# Designing a helical minibinder against a Paenibacillus HxlR-family regulator

The site on this HxlR-family transcriptional regulator from Paenibacillus poses a problem of mixed chemistry. Its largely helical surface sets aliphatic and aromatic side chains beside charged ones, and a binder must cover the former without stranding the latter away from water. Nothing here was measured; all structures and effects came from computational prediction.

Target sequence: MSIDHFGEGFCMEAYRRATYQMPFEATINCVCGKWKPYILCHLLAESIVSGGSVRYGELLRLIPTVTKRMLTLHLRELERDGLIKRVIVDELPLRVDYSITEHGKSVYKLLMTMIEWGKTHLTMLEEQELKR

Starting binder, 63 residues: SAEARLRRLEEIMRKAEEAMEEIERRAEETGRPWNDFQSILYHFLAVLYDKARAEYERVARAQ

The two are predicted to dock like this:
């Protein structure tokens, strides 16, 4: 265990950089993006229902307006970040499926927390409107 | 067992439907456009419901 982790000689500037640049930004980069939440939702739903995987072609069909280029890019990013994994199905022609990882399942809790905060926020906005 | 799976799938469908109806009801009451998180949640619930329904029908027919 190093001094860097226990705050002897604590530096607010280093703390601020580490806090904002590493954990928060990393989280945002993993989950935020136009198509990433929808990809994760489909894979999570499949995991919940069957424990299975989802074919690339099915994802392309199920997510309206996504292009092949954007879907492929987002899948690569999600795989790089360890939220999903590729599953090679031994068929002819060769088929590629995707499934959510255990780390990716933890994103569900984050998304639900964000949604719950949003519900509370909308209620607060409504109450402000009624008091005006 | 198949019976237990069917009951679990029914529970998933019921909870998903109830949550979707709540989001719809809230959106009607406020009259505001859905935010990104409401849209994502509703999409997830709809996908979950549809997958659970399809699996329920598959398992039920296998009985």
């Amino acid at each position: 265990m190093s001094i860097d982790h226990f705050g002897e000689g604590f530096c607010m500037e280093a703390y601020r950089r580490a806090t904002y640049q590493m954990p928060f930004e990393a989280t945002i980069n993993c989950v935020c993006g136009k198509w990433k939440p929808y990809i994760l939702c489909h894979l999570l739903a499949e995991s919940i229902v069957s424990g299975g995987s989802v074919r690339y072609g099915e994802l392309l069909r199920l997510i309206p307006t996504v292009t092949k280029r954007m879907l492929t890019l987002h899948l690569r990013e999600l795989e790089r970040d360890g939220l999903i994994k590729r599953v090679i199905v031994d068929e002819l022609p060769l088929r590629v499926d995707y499934s959510i990882t255990e780390h990716g399942k933890s994103v569900y809790k984050l998304l639900m927390t964000m949604i719950e905060w949003g519900k509370t926020h909308l209620t607060m906005l409504e109450e402000q409107e009624l008091k005006r | 067992s198949a019976e237990a799976r069917l009951r679990r799938l029914e529970e998933i469908m019921r909870k998903a439907e109830e949550a979707m109806e709540e989001i719809e009801r809230r959106a009607e009451e406020t009259g505001r456009p859905w935010n990104d998180f409401q849209s994502i949640l509703y999409h997830f619930l709809a996908v979950l419901y549809d997958k659970a329904r399809a699996e329920y029908e598959r398992v039920a027919r296998a009985q």

The binder lay against the site with its second helix, supported by the first. A script chose the edits, making each variant from the running best, initially the starting design.

## The central helix and its edges

The first variant put tyrosine in place of Phe37 and isoleucine in place of Phe44. Predicted engagement fell relative to the running best. Both sat on the second helix, Phe37 against target Met114 and Phe44 among target Cys41, Leu44, Ala45, Ile48 and Tyr108. The variant had no reliable pose; branched isoleucine may have covered that broad patch poorly.

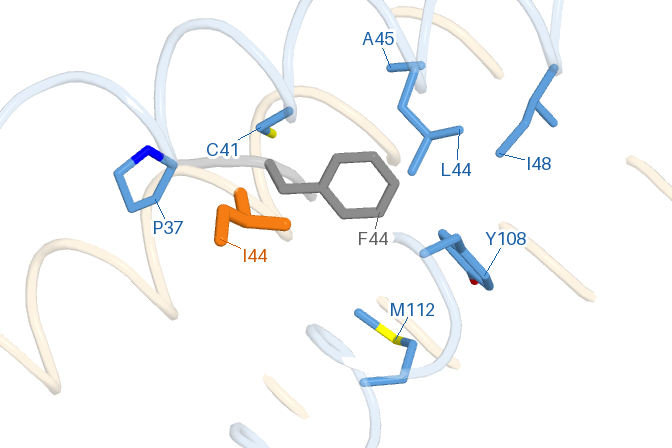
Isoleucine in place of Phe44 near target Cys41, Leu44 and Tyr108, with the old side chain gray, the new one orange and target residues blue. In every panel, a dashed line is a polar contact in that particular model; only those that persist from model to model count as bonds in the text.

Aspartate in place of Arg32, phenylalanine in place of Ser39 and methionine in place of Lys51 read as a probable loss in affinity. Loop residue Arg32 had only grazed the target, and Ser39 had no lasting contact. Lys51 had lain across target Ala45 and Val49 and formed a salt bridge with Glu46, which neutral methionine could not replace. The binder's placement became uncertain.

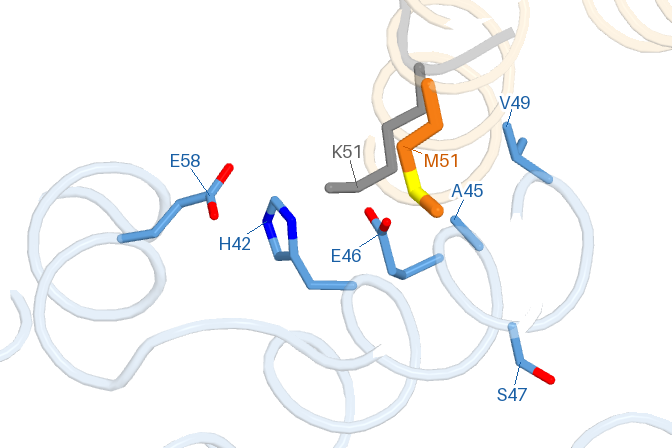
Methionine in place of Lys51, overlaid on the earlier pose near target Ala45, Glu46 and Val49.

Phenylalanine in place of Leu41, arginine in place of Lys51 and proline in place of Ala52 likely disfavored complex formation. Leu41 had rested on target Ile115, and Ala52 had brushed Val49. No dependable pose emerged. Arginine kept the charge, so plausible suspects were the bulkier ring and proline, which disrupts helical hydrogen bonding.

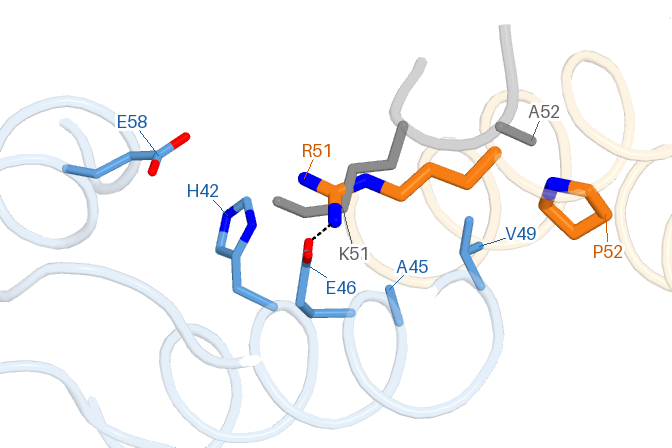
Arginine in place of Lys51 and proline in place of Ala52, near target Glu46 and Val49.

With methionine in place of both Phe37 and Phe44, modelled engagement dropped. Flexible chains replaced the rings that had met target Met114 and the patch around Cys41, and the pose was unresolved. Hydrophobicity alone was apparently insufficient at one or both positions.

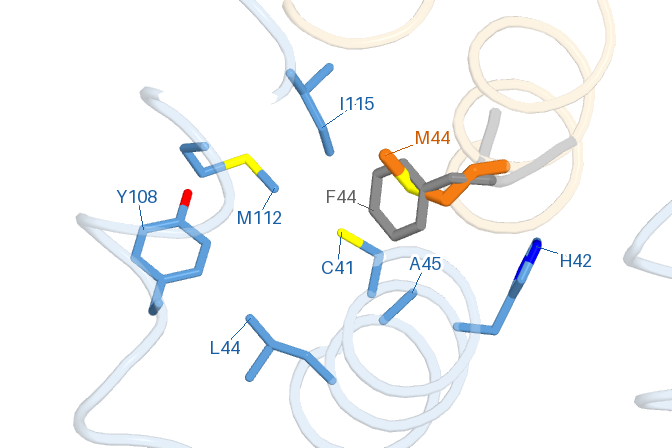
Methionine in place of Phe44, near target Cys41, Leu44 and Tyr108.

## The surface around target Ile48 and Val49

Tyrosine in place of Arg8, isoleucine in place of Leu9 and glutamine in place of Glu55 probably cost affinity, by prediction. On the first helix, Arg8 had hydrogen-bonded to the backbone of target Ile48, while Leu9 skimmed Val49; Glu55, on the second, leaned on Val49. Losing that hydrogen bond might have mattered, but the pose was too uncertain to tell.

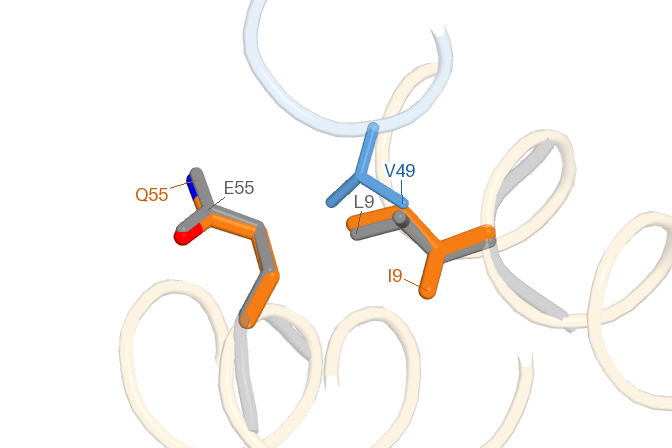
Glutamine in place of Glu55 and isoleucine in place of Leu9, overlaid on the earlier pose beside target Val49.

Lysine in place of Arg8, methionine in place of Ile40 and histidine in place of Lys51 were expected to hinder complex formation. Ile40 had sat against target Pro37. No trustworthy placement resulted, and histidine, shorter and mostly neutral, was plausibly a poor partner for target Glu46.

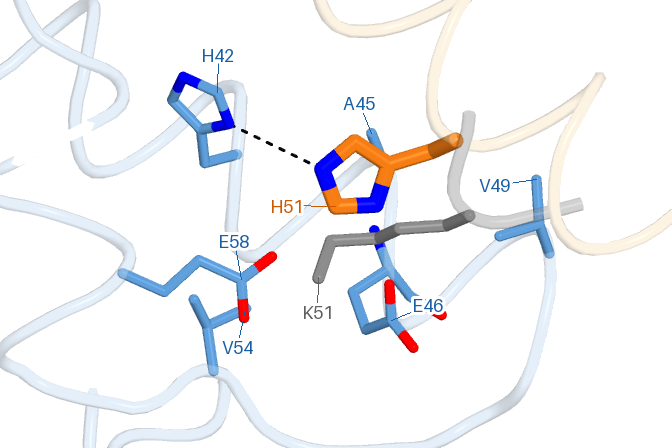
Histidine in place of Lys51, near target His42, Glu46 and Val49.

## The rim at target Glu126

Arginine in place of Thr30 improved predicted engagement. Threonine, on the first helix, had scarcely reached target Glu126, whereas the long, positive arginine formed a salt bridge with it, a likely source of the gain. This variant became the running best.

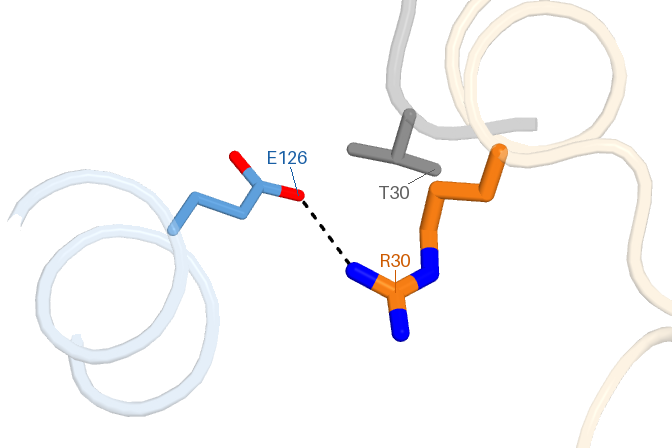
Arginine in place of Thr30, beside target Glu126.

## The helix bearing target Tyr38 and His42

Tyrosine in place of Leu9, valine in place of His43 and tyrosine in place of Lys51 pointed to a large loss in predicted affinity. His43, on the second helix, had lain against target Tyr38 and Cys41. The variant gave up both that ring and the charge facing target Glu46, and found no convincing pose.

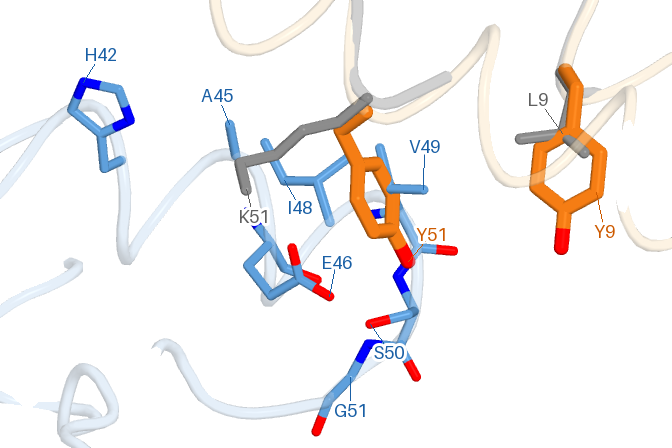
Tyrosine in place of both Lys51 and Leu9, overlaid on the earlier pose near target Glu46, Ile48 and Val49.

Lysine in place of Leu9, glutamine in place of Arg26 and leucine in place of Phe44 likely worked against the complex. Arg26, on the first helix, had hydrogen-bonded to target Thr123, and leucine offered the Cys41 patch less surface than phenylalanine. Without a credible pose, the cause remained open.

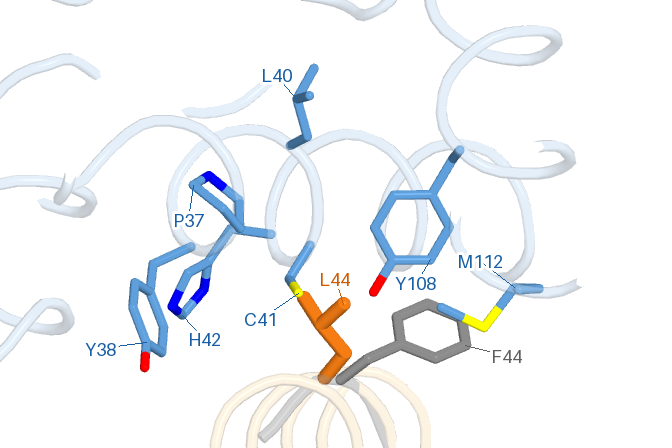
Leucine in place of Phe44, overlaid on the earlier pose near target Cys41 and Tyr108.

Leucine in place of Val47 and tyrosine in place of Leu48 sharply reduced modelled engagement. Val47 had touched target His42, and Leu48 had covered Ala45 and Ile48. Both edits added bulk where helix met helix, so crowding might explain the lack of a settled pose.

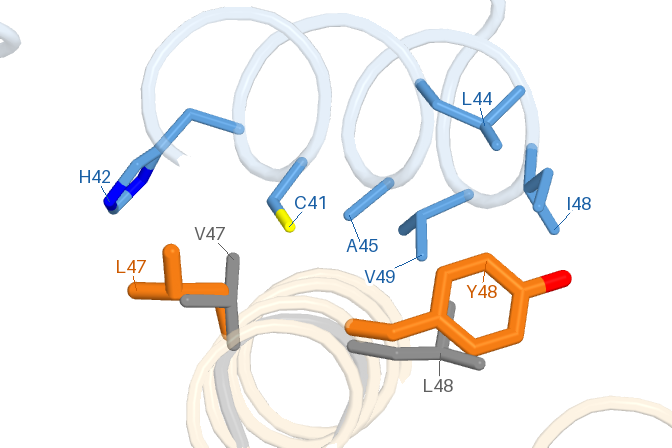
Tyrosine in place of Leu48 and leucine in place of Val47, near target His42, Ala45 and Ile48.

Lysine in place of Asp36 and tyrosine in place of His43 gave a large predicted gain in affinity. Asp36 had made no consistent contact, and lysine just reached target Cys32. Tyr43 kept target Tyr38 and Cys41 and added packing and a hydrogen bond with His42. The longer, hydroxyl-bearing ring seemed well suited there, though neither edit was tested alone. Both were carried forward.

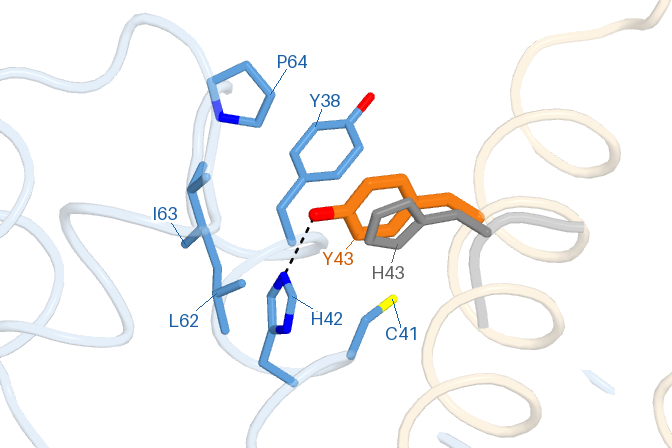
Tyrosine in place of His43, near target Tyr38, Cys41 and His42.

## Target Glu46 and the neighboring hydrophobic patch

Arginine in place of Lys51, this time alone, likely left complex formation unaffected. It kept the salt bridge to target Glu46 and added one to Glu58, but lost His42 and Val49. Elsewhere, binder Ile40 gained packing while Leu41 left target Ile115. These changes may have offset each other, and lysine stayed.

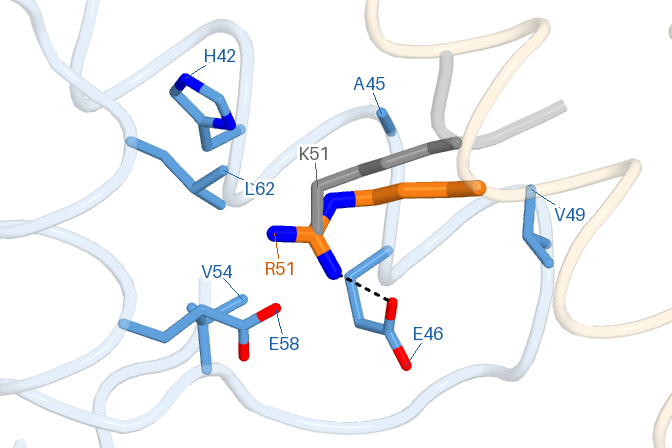
Arginine in place of Lys51, near target Glu46 and Glu58.

Phenylalanine in place of Tyr43 and tyrosine in place of Phe44 greatly reduced predicted engagement. Phe43 retained its packing but lost the hydrogen bond to target His42. Tyr44 kept its neighbors and added target Met112, yet brought a hydroxyl into largely nonpolar surroundings. Either change could have been costly.

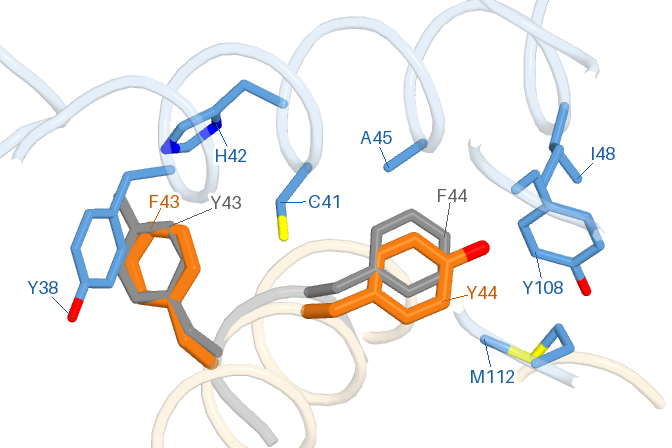
Tyrosine in place of Phe44 and phenylalanine in place of Tyr43, near target Tyr38, His42 and Met112.

Tyrosine in place of Phe44 with valine in place of Lys51 read as a steep loss in expected affinity. Tyr44 now held target Cys41 and Tyr108 but not Leu44 or Ala45. Val51 still met target Ala45, Glu46 and Val49 but formed no salt bridge, perhaps leaving the acid covered without a partner.

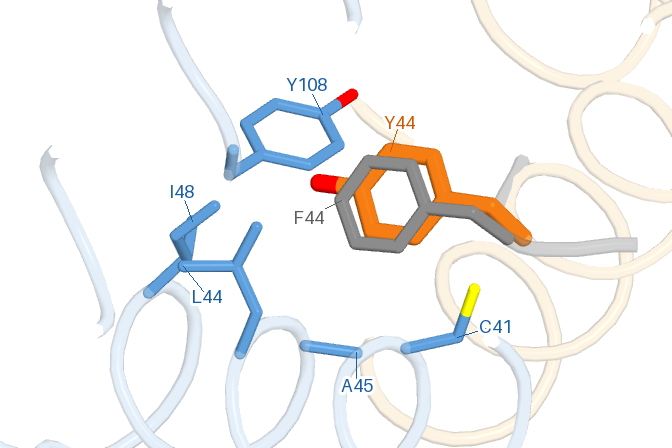
Tyrosine in place of Phe44, near target Cys41, Leu44, Ala45 and Tyr108.

## Peripheral contacts and the helix bearing target Ile115

Serine in place of Arg30 and alanine in place of Val47 likely made little difference to complex formation, and were not kept. The salt bridge to target Glu126 vanished, and Ala47 only grazed His42 and Ala45. New contacts, binder Arg26 with target Leu122 and binder Phe44 with target Ile48, may have compensated. The bridge thus appeared dispensable in this setting.

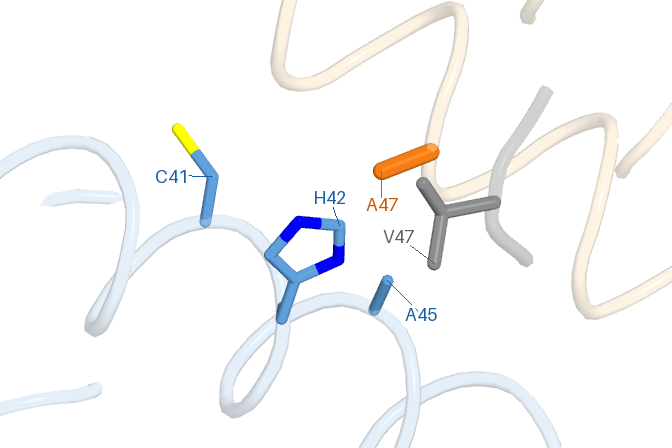
Alanine in place of Val47, near target His42 and Ala45.

Leucine in place of Phe37, glutamate in place of Gln38 and arginine in place of Glu55 greatly improved modelled engagement. Where Phe37 had met only target Met114, Leu37 also reached Leu111 and Ile115, suggesting a better fit among those nonpolar chains. Glu38 brushed target Ile115 where glutamine had no stable contact, and Arg55 added Ser50 to Val49. Binder Ile40, Leu41 and Phe44 also gained packing. Credit could not be divided, and all three edits entered the running best.

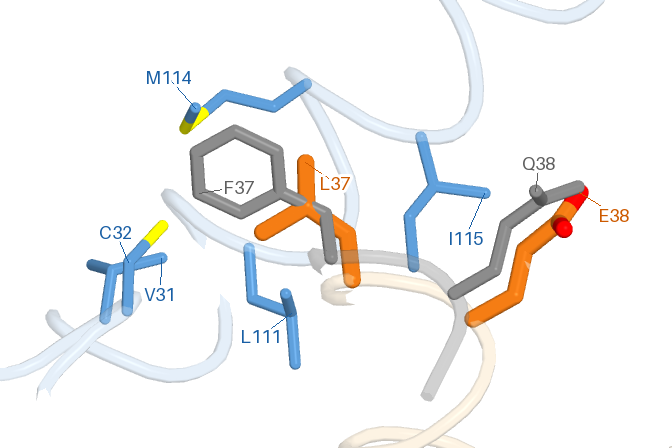
Leucine in place of Phe37 and glutamate in place of Gln38, near target Leu111, Met114 and Ile115.

Phenylalanine in place of Leu9 and arginine in place of Glu38 were predicted to cost much affinity. Phe9 settled onto target Val49, while Arg38 had no persistent contact. Despite gains elsewhere, including a salt bridge from binder Arg55 to target Glu46, binder Leu37 lost Leu111 and Met114, and Arg30 lost Leu122. The binder may have shifted, trading one end of the interface for the other.

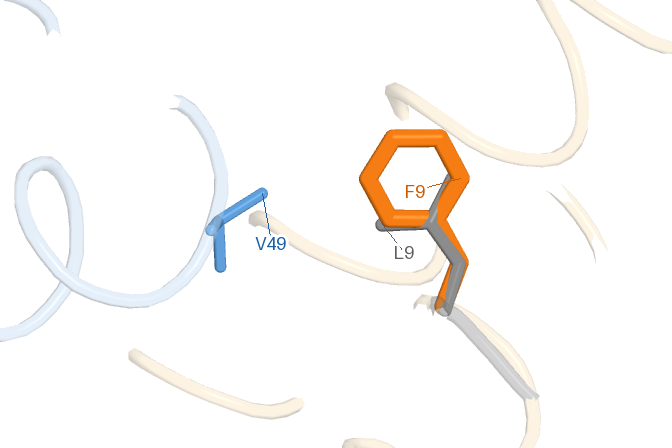
Phenylalanine in place of Leu9 beside target Val49, with the old binder overlaid on the new pose.

## What the target wants

The overall best design carried Arg30, Lys36, Leu37, Glu38, Tyr43 and Arg55. It was predicted to bind far better than the start, with a confidently modelled interface.

Final sequence: SAEARLRRLEEIMRKAEEAMEEIERRAEERGRPWNKLESILYYFLAVLYDKARARYERVARAQ

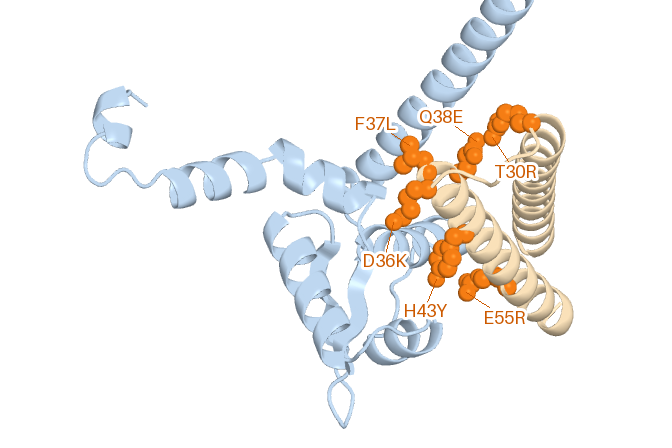
The final complex, with the target pale blue, the binder pale orange and side chains that differ from the start as orange spheres.

The predictions favored a nonpolar stripe along the binder's second helix: leucine at 37 against target Leu111, Met114 and Ile115, phenylalanine at 44 between Cys41 and Tyr108, and aliphatic Ile40, Leu41 and Leu48 around them. Every variant replacing Phe44 fared worse, although each carried other edits.

Beside that stripe, they favored tyrosine at 43, hydrogen-bonding to target His42, and lysine or arginine at 51, pairing with Glu46. Long basic side chains suited the edges: in the final model, Arg30 lay on target Leu122, Lys36 hydrogen-bonded to the Cys32 backbone, and Arg55 covered Val49 and Ser50.

Mostly on the evidence of combined edits, the predictions argued against a neutral residue at 51, a hydroxyl at 44, added bulk at 47 and 48, and proline within the contact helix.